Student: The target is a ribosomal protein eL8/eL30/eS12/Gadd45 domain-containing protein from Nitrososphaerota.

Target sequence: MAKLLEKTLKDAIKENNHVIGTKQVMSSIKSSKLVIISKSIPSSTIQQIEDNTKKENIPLLHFEGTSIMLGKLCGLQFRVSTISLKSLSNTNIQAILKESETK

Starting nanobody sequence: QVQLQESGGGLVQPGGSLRLSCAASGFGSLSYLMSWVRQAPGEGREWVSDIRLAAGTTYYADSVKGRFTIARDNVKNTLYLLMDSLKSDDTAVYYCARAVPTARGGYEYHYWGQGTQVTVSS

Predicted structure:
């Protein structure tokens, strides 16, 4: 269970420190602190997001679930395939990345 | 636990070919990279190639482009490095490694194999 990621996503949405949607995340990539994508995204879209986050040195987290599951983790009643978080400390980002390591 | 074990090294003539294998217990998170890194005698470690696990995108150091190919087999959990047109400068211990993302957008190698020796000499 991704307890830290869930809390962080819900807090970011509550505070409006997020961008949802692949097109919108990519157009605002430079302001992102962390980008999260679900497994429901086509491979070509994944490659575009990987290339853009690499170019801009933005950490990318591959959420190990569907867009339905990511939407639920965000506390939303709709699918989320791509979301960026705009205001996180490096310490919080590192903790989230560590939580996501393979068990 | 993650375990990585390289094999396939050996002695080859200049211009020869080798295929290295890295048996893994699993490839881990889609957020990780699998990498080949080499170390020549008396030198630091030199990055050779990466593969991203989600889209399968590959990257190569300029010194090996067009000669080396990284590949994976998800069924066997095996990473490969196909090395063609080998030169004496390619002589090194070759390591399979797994890199995890960092908060600054880069990667750190957290898991390493024991290495396999490649020697290119006449």
């Amino acid at each position: 269970m991704a307890k830290l990621l869930e809390k962080t996503l819900k807090d970011a949405i509550k505070e409006n420190n997020h961008v949802i949607g692949t097109k919108q995340v990519m157009s605002s990539i430079k302001s992102s602190k962390l980008v999260i994508i679900s497994k429901s995204i086509p491979s070509s879209t994944i490659q575009q997001i990987e290339d853009n986050t690499k170019k801009e040195n933005i950490p990318l987290l591959h959420f190990e679930g569907t867009s339905i599951m990511l939407g639920k983790l965000c506390g939303l009643q709709f699918r989320v395939s791509t979301i960026s978080l705009k205001s996180l400390s490096n310490t919080n980002i590192q903790a989230i990345l560590k939580e996501s390591e393979t068990k | 636990q993650v375990q990585l074990q390289e094999s396939g090294g050996g002695l080859v003539q200049p211009g020869g070919s080798l295929r290295l294998s890295c048996a893994a217990s699993g490839f881990g998170s889609l957020s990780y990279l699998m990498s080949w890194v080499r170390q020549a005698p008396g030198e630091g470690r030199e990055w050779v190639s990466d593969i991203r696990l989600a889209a399968g995108t590959t990257y190569y150091a300029d010194s090996v482009k067009g000669r080396f190919t990284i590949a994976r087999d998800n069924v066997k959990n095996t990473l490969y490095l196909l090395m063609d047109s080998l030169k004496s400068d390619d002589t090194a211990v070759y390591y399979c490694a797994r890199a995890v993302p960092t908060a600054r957008g880069g990667y750190e190698y957290h898991y390493w194999g024991q290495g396999t020796q490649v020697t290119v000499s006449s």

All structures and binding outcomes here are computed predictions, not measurements.

The first trial is R52Q in the binder's CDR2, where the arginine rests against E50 on a target helix. How does the variant stack up against the starting design?

Tutor: Behind it in predicted binding. The variant has no reliable placement on the target, so its contacts are unknown. Glutamine may be too small to cover E50 as arginine does. The starting design remains the template, meaning the best design so far, on which each trial builds.

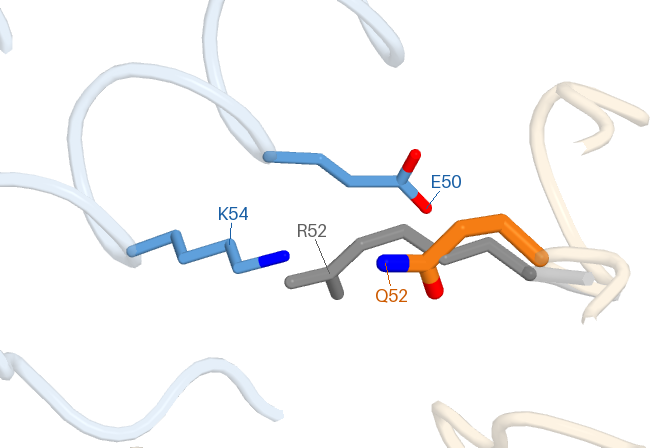
R52Q beside target E50 and K54, with the old side chain in gray, the new one in orange and the target's residues in blue. In every panel, a dashed line is a polar contact in that particular model; the text follows the consensus of the predictions, so the two can differ.

Student: R52N puts asparagine in place of that same arginine against target E50. How would you rate this mutation?

Tutor: Most likely harmful, according to the prediction. Again no dependable bound structure emerges. Asparagine is even shorter than glutamine, so lost reach is a plausible cause for both. R52 stays.

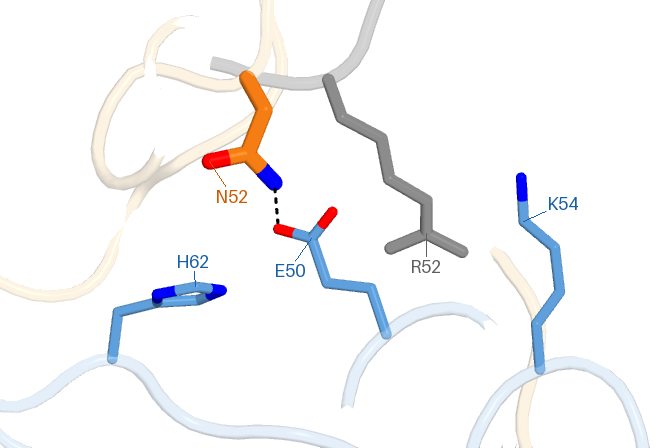
R52N with target E50, K54 and H62.

Student: In CDR3, G105 just grazes the target loop of N57, I58 and P59. Would G105T be worth keeping?

Tutor: No, predicted binding declines sharply, and the binder's position becomes uncertain. Glycine may allow a close approach to that loop, or a backbone bend, that branched threonine cannot manage.

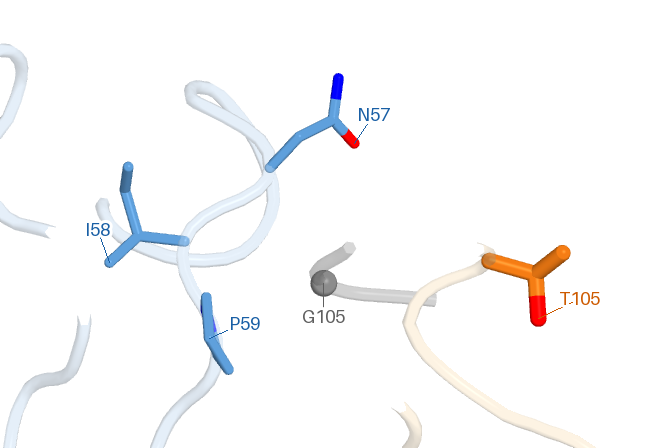
G105T laid onto the template's pose, near target N57, I58 and P59.

Student: T102, also in CDR3, has only faint contact with target P59, Q94 and L97. Does T102S make the binder less sticky?

Tutor: Yes, it is predicted to be less sticky. There is no trustworthy pose to explain why. Serine keeps the hydroxyl but lacks threonine's methyl group, which might help CDR3 hold its shape.

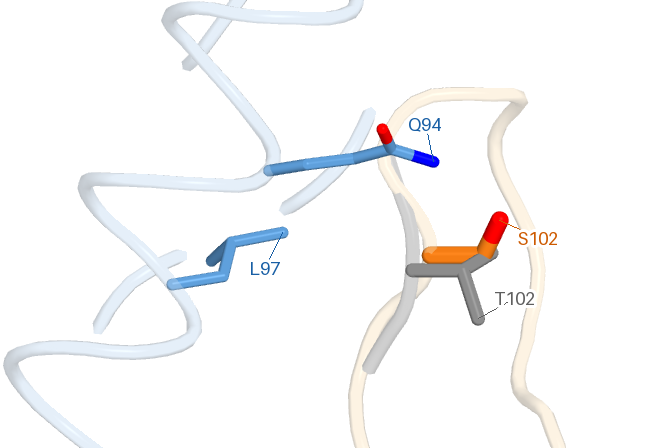
T102S with target Q94 and L97.

Student: G105E puts glutamate at the binder glycine that skims target N57, I58 and P59. How does it compare with the template?

Tutor: Far behind it in modelled binding, with no convincing placement on the target. Neutral threonine and charged glutamate both fare badly, so I suspect that losing glycine matters more than adding charge.

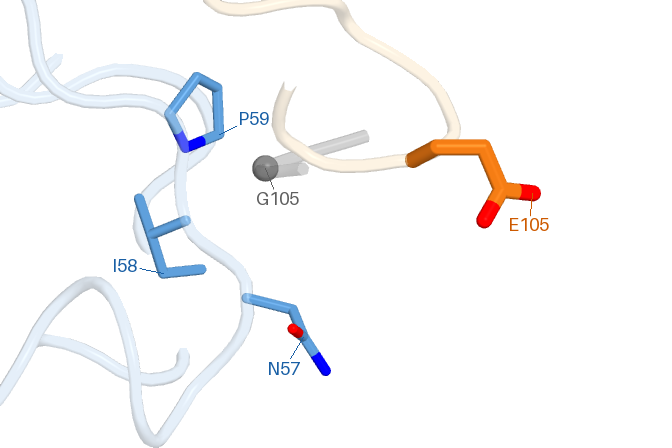
G105E superimposed on the template's pose, beside target N57, I58 and P59.

Student: V100 in CDR3 scarcely reaches E101, on a helix near the target's C-terminus. How do you rate V100R?

Tutor: Strongly beneficial, by the prediction. R100 forms a salt bridge with target E101, and the likely advantage is that a long, positive side chain can pair with a carboxylate that short, nonpolar valine cannot.

CDR2 contacts shift too. Binder A55 trades target Q47 for S43, binder T57 gains a hydrogen bond to target E50, and binder Y59 settles against target K54. These may contribute as well. The V100R variant becomes the template.

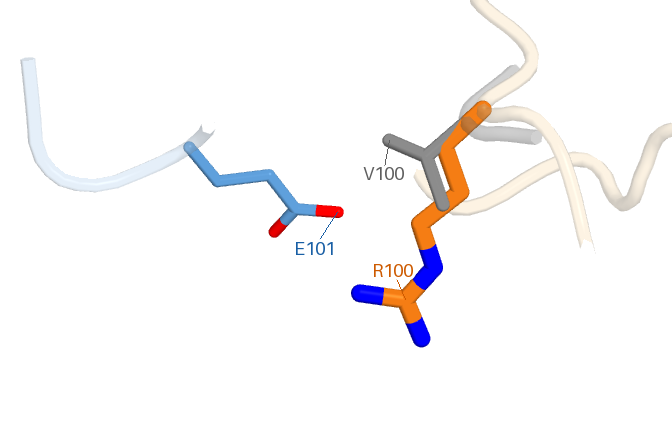
V100R with target E101.

Student: On this template, binder G105 still lies at the edge of target N57, I58 and P59. If G105D were adopted, would it be worth keeping?

Tutor: No, binding is expected to fall steeply. The bound arrangement is unresolved, but even this shorter acid seems no substitute for glycine, which fits a need for minimal bulk or backbone freedom.

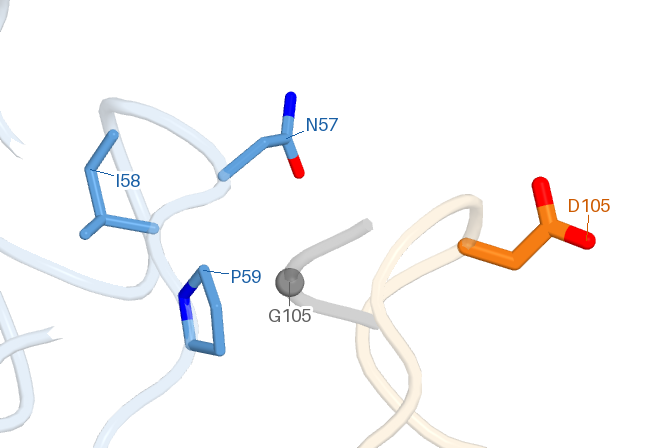
G105D overlaid on the template's pose, with target N57, I58 and P59.

Student: In CDR1, L30 lies against target K39, H62 and E64, and its backbone hydrogen-bonds to E64. With L30A, does the binder lose some grip?

Tutor: Yes, its predicted grip weakens. A30 keeps the backbone bond and the H62 contact, but no longer packs against K39 or E64. Binder A55 also loses target S43. Leucine probably supplies useful nonpolar surface against the carbon stretches of those charged side chains, and it stays.

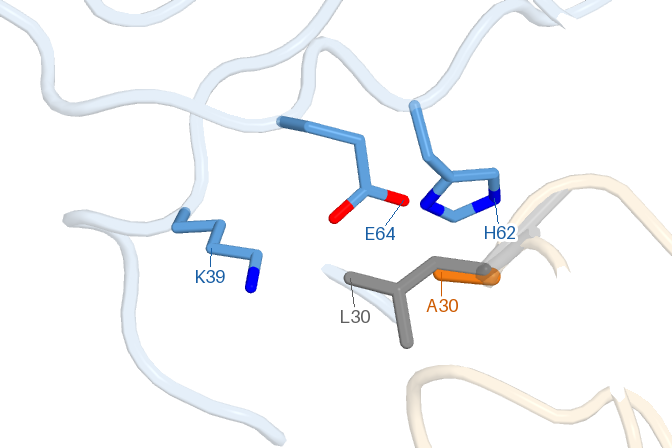
L30A with target K39, H62 and E64.

Student: A103 in CDR3 nestles against N90, I93 and Q94 on a target helix. Where does A103G stand relative to the template?

Tutor: Far behind it in predicted binding, and the complex cannot be modelled with confidence. Alanine's methyl group may fill a small hollow on that helix. Glycine would leave the space empty and could also loosen the loop.

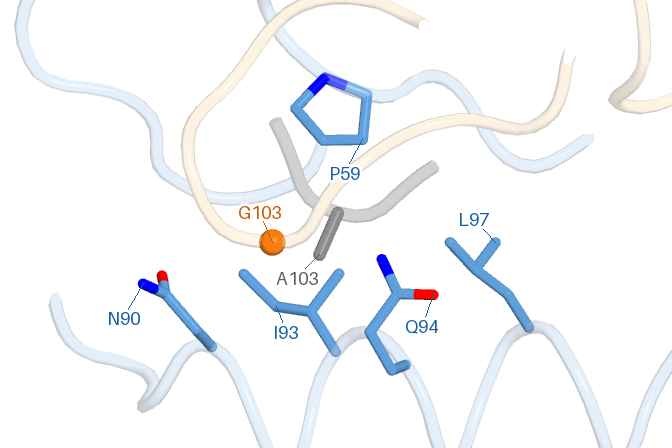
A103G among target P59, N90, I93, Q94 and L97.

Student: S29 in CDR1 only brushes target E64. What is your rating of S29T?

Tutor: Most likely neutral, as computed binding is about the same. T29 makes glancing contact with target E64, S100 and E101, and binder A55 regains target Q47. The position seems too peripheral for an extra methyl group to matter, and the template keeps serine.

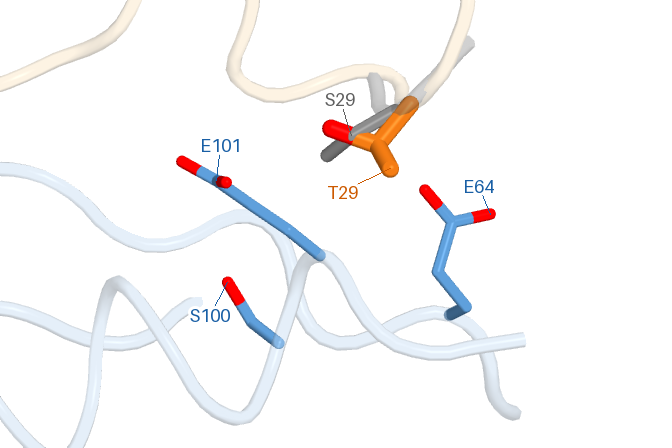
S29T with target E64, S100 and E101.

Student: Y32 in CDR1 leans on target E101. Would Y32F be a mutation to keep?

Tutor: Yes, predicted binding improves. F32 leans on the same residue, so the contacts do not explain the gain. Perhaps the ring does the useful packing, while tyrosine's hydroxyl gives up water without gaining a good partner. The template now carries Y32F along with V100R.

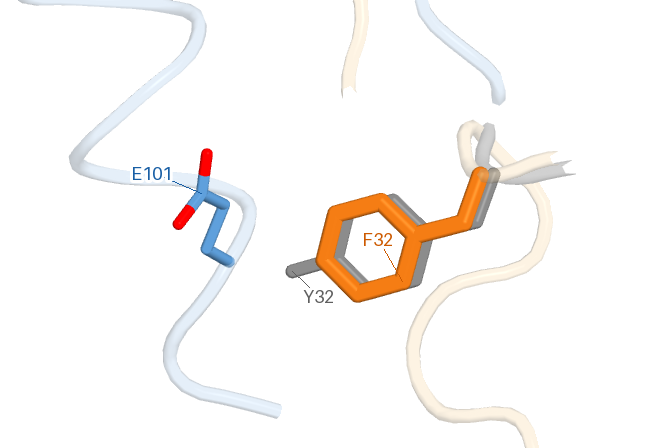
Y32F with target E101.

Student: R52Y places an aromatic ring where the binder's arginine meets target E50. Does the binder become less sticky?

Tutor: No, it is predicted to be about equally sticky. Y52 still packs against target E50. Elsewhere, binder D50 gains a salt bridge with target K54, while binder R100 comes close to the likewise positive target K98, and these effects may offset each other.

Since tyrosine is tolerated where glutamine and asparagine are not, size may matter more than positive charge at this position. The template retains R52.

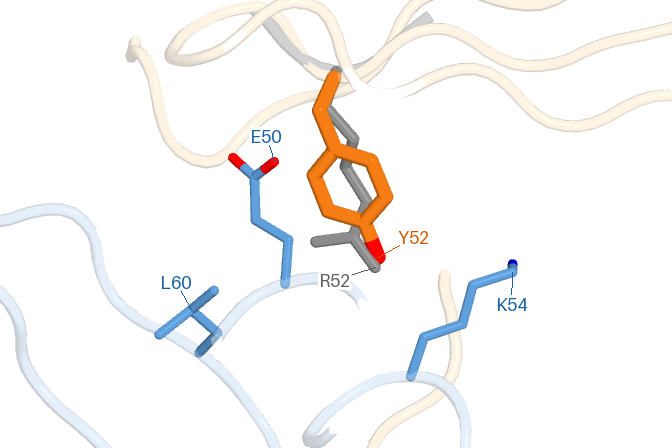
R52Y with target E50, K54 and L60.

Student: R104 in CDR3 makes only marginal contact with target N57 and N90. How does R104Y stack up against the template?

Tutor: Roughly level in computed binding. Tyrosine is just as loosely associated with those two asparagines, suggesting that neither large side chain adds much to the interface. The mutation is not carried forward.

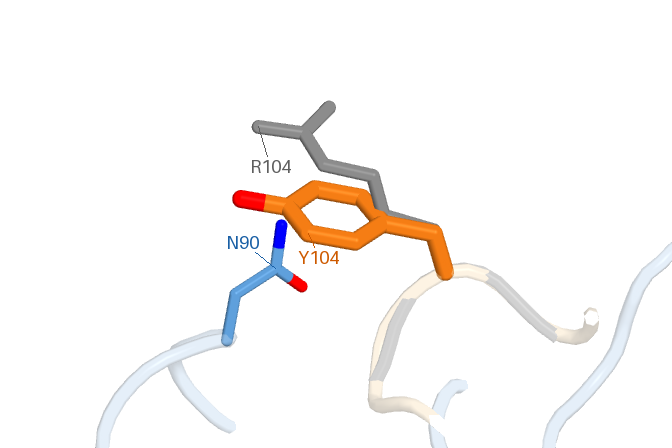
R104Y with target N90.

Student: G105T is tried on the current template, where the glycine still skirts target N57, I58 and P59. How do you rate it in this setting?

Tutor: Very harmful, the prediction says. T105 keeps a faint contact with N57 but loses I58 and P59. Binder D50 gains a salt bridge with target K54, and binder R52 a hydrogen bond to the backbone of target E50, yet these do not compensate. Threonine probably disturbs the fit of CDR3 against the target loop, even with V100R and Y32F present.

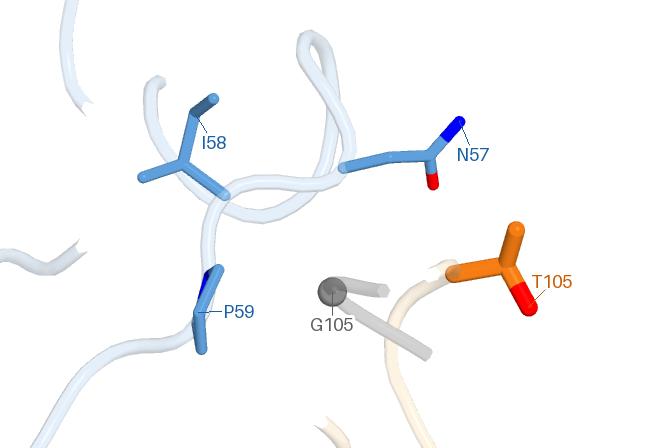
G105T with target N57, I58 and P59.

Student: The binder's F32 sits against target E101. If F32N were adopted, would it be worth keeping?

Tutor: No, modelled binding drops a great deal. N32 hardly reaches E101. Both tyrosine and phenylalanine pack there, so the position appears to need a broad ring more than a small polar group, even beside a charged residue. F32 stays.

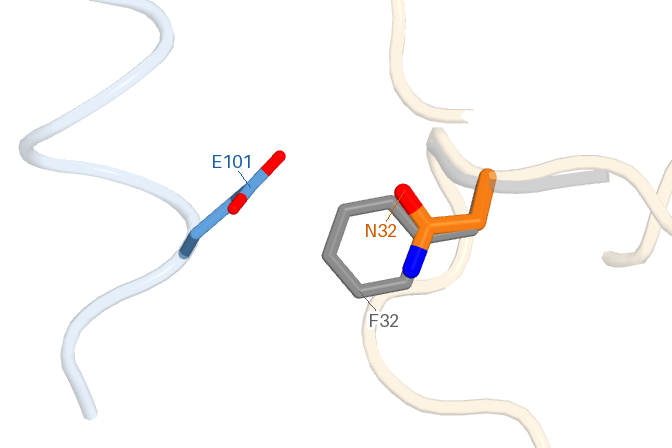
F32N with target E101.

Student: R104G removes the binder side chain that lightly touches target N57 and N90. Does that loosen the binder's hold?

Tutor: No, its hold is predicted to tighten. G104 retains only a slight contact with N57, so no new interaction accounts for the gain. With arginine and tyrosine roughly equal, shedding the charge is unlikely to be the whole reason. Glycine may relieve crowding or let CDR3 turn more easily. R104G joins the template.

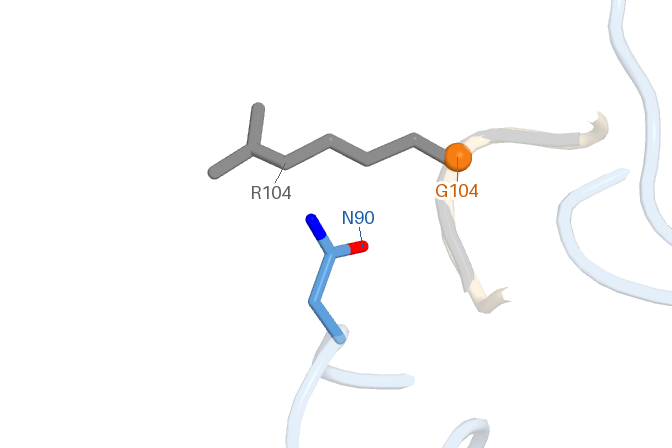
R104G with target N90.

Student: The binder's P101 in CDR3 rests on L97 of a target helix. How does P101Y compare with the template?

Tutor: Far behind it in predicted binding. Y101 keeps the L97 contact and also reaches target L60, so the contacts alone do not explain the loss. Proline restricts the backbone and may set up CDR3 to present R100 and A103, something a larger contact surface would not replace. P101 stays.

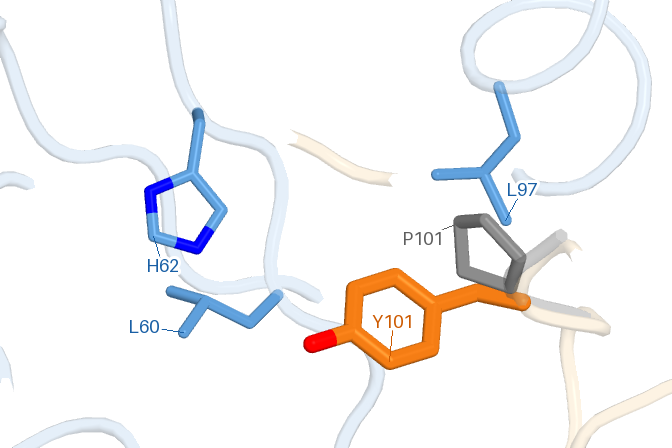
P101Y with target L60, H62 and L97.

Student: Which design comes out best overall?

Tutor: The one carrying Y32F, V100R and R104G. Its predicted binding is far better than the starting design's, and its interface is modelled with confidence.

Its sequence: QVQLQESGGGLVQPGGSLRLSCAASGFGSLSFLMSWVRQAPGEGREWVSDIRLAAGTTYYADSVKGRFTIARDNVKNTLYLLMDSLKSDDTAVYYCARARPTAGGGYEYHYWGQGTQVTVSS

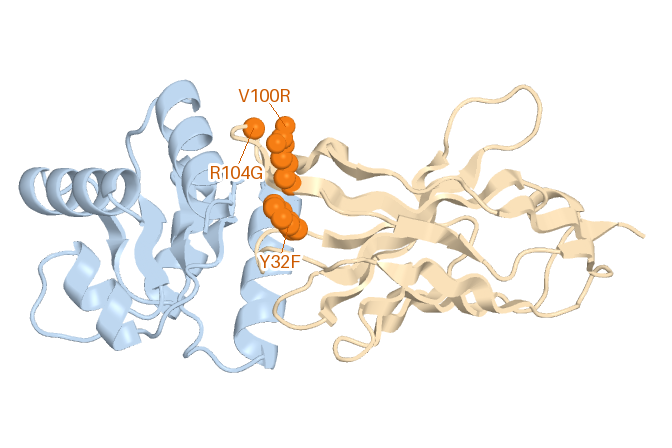
The whole final complex, with the target in pale blue, the binder in pale orange and the changes Y32F, V100R and R104G as orange spheres.

Student: What does this target want from a binder, then?

Tutor: The predictions favor two partners for target E101: arginine at binder position 100 for a salt bridge, and an aromatic ring at 32, with phenylalanine preferred to tyrosine. In CDR1 they also favor leucine at 30 against target K39, H62 and E64. Neighboring binder S31 hydrogen-bonds to the backbone of target H62, though no trial tests it.

In CDR2, they favor a large side chain at 52, arginine or tyrosine, against target E50. Around it, binder A54 meets target H62, and binder A55 meets target S43 and I46, while binder T57 and Y59 hydrogen-bond to target E50 and D51, respectively. Those four binder positions are also untested.

In CDR3, shape appears to count heavily. The predictions favor proline at 101 against target L97, threonine at 102, alanine at 103 against target N90, I93 and Q94, and glycine at both 104 and 105.

They argue against shrinking the binder's side chains at 30, 102 or 103, placing asparagine at 32 or either amide at 52, and exchanging P101 for tyrosine. They also strongly disfavor threonine or an acid at 105, however lightly that glycine touches the target.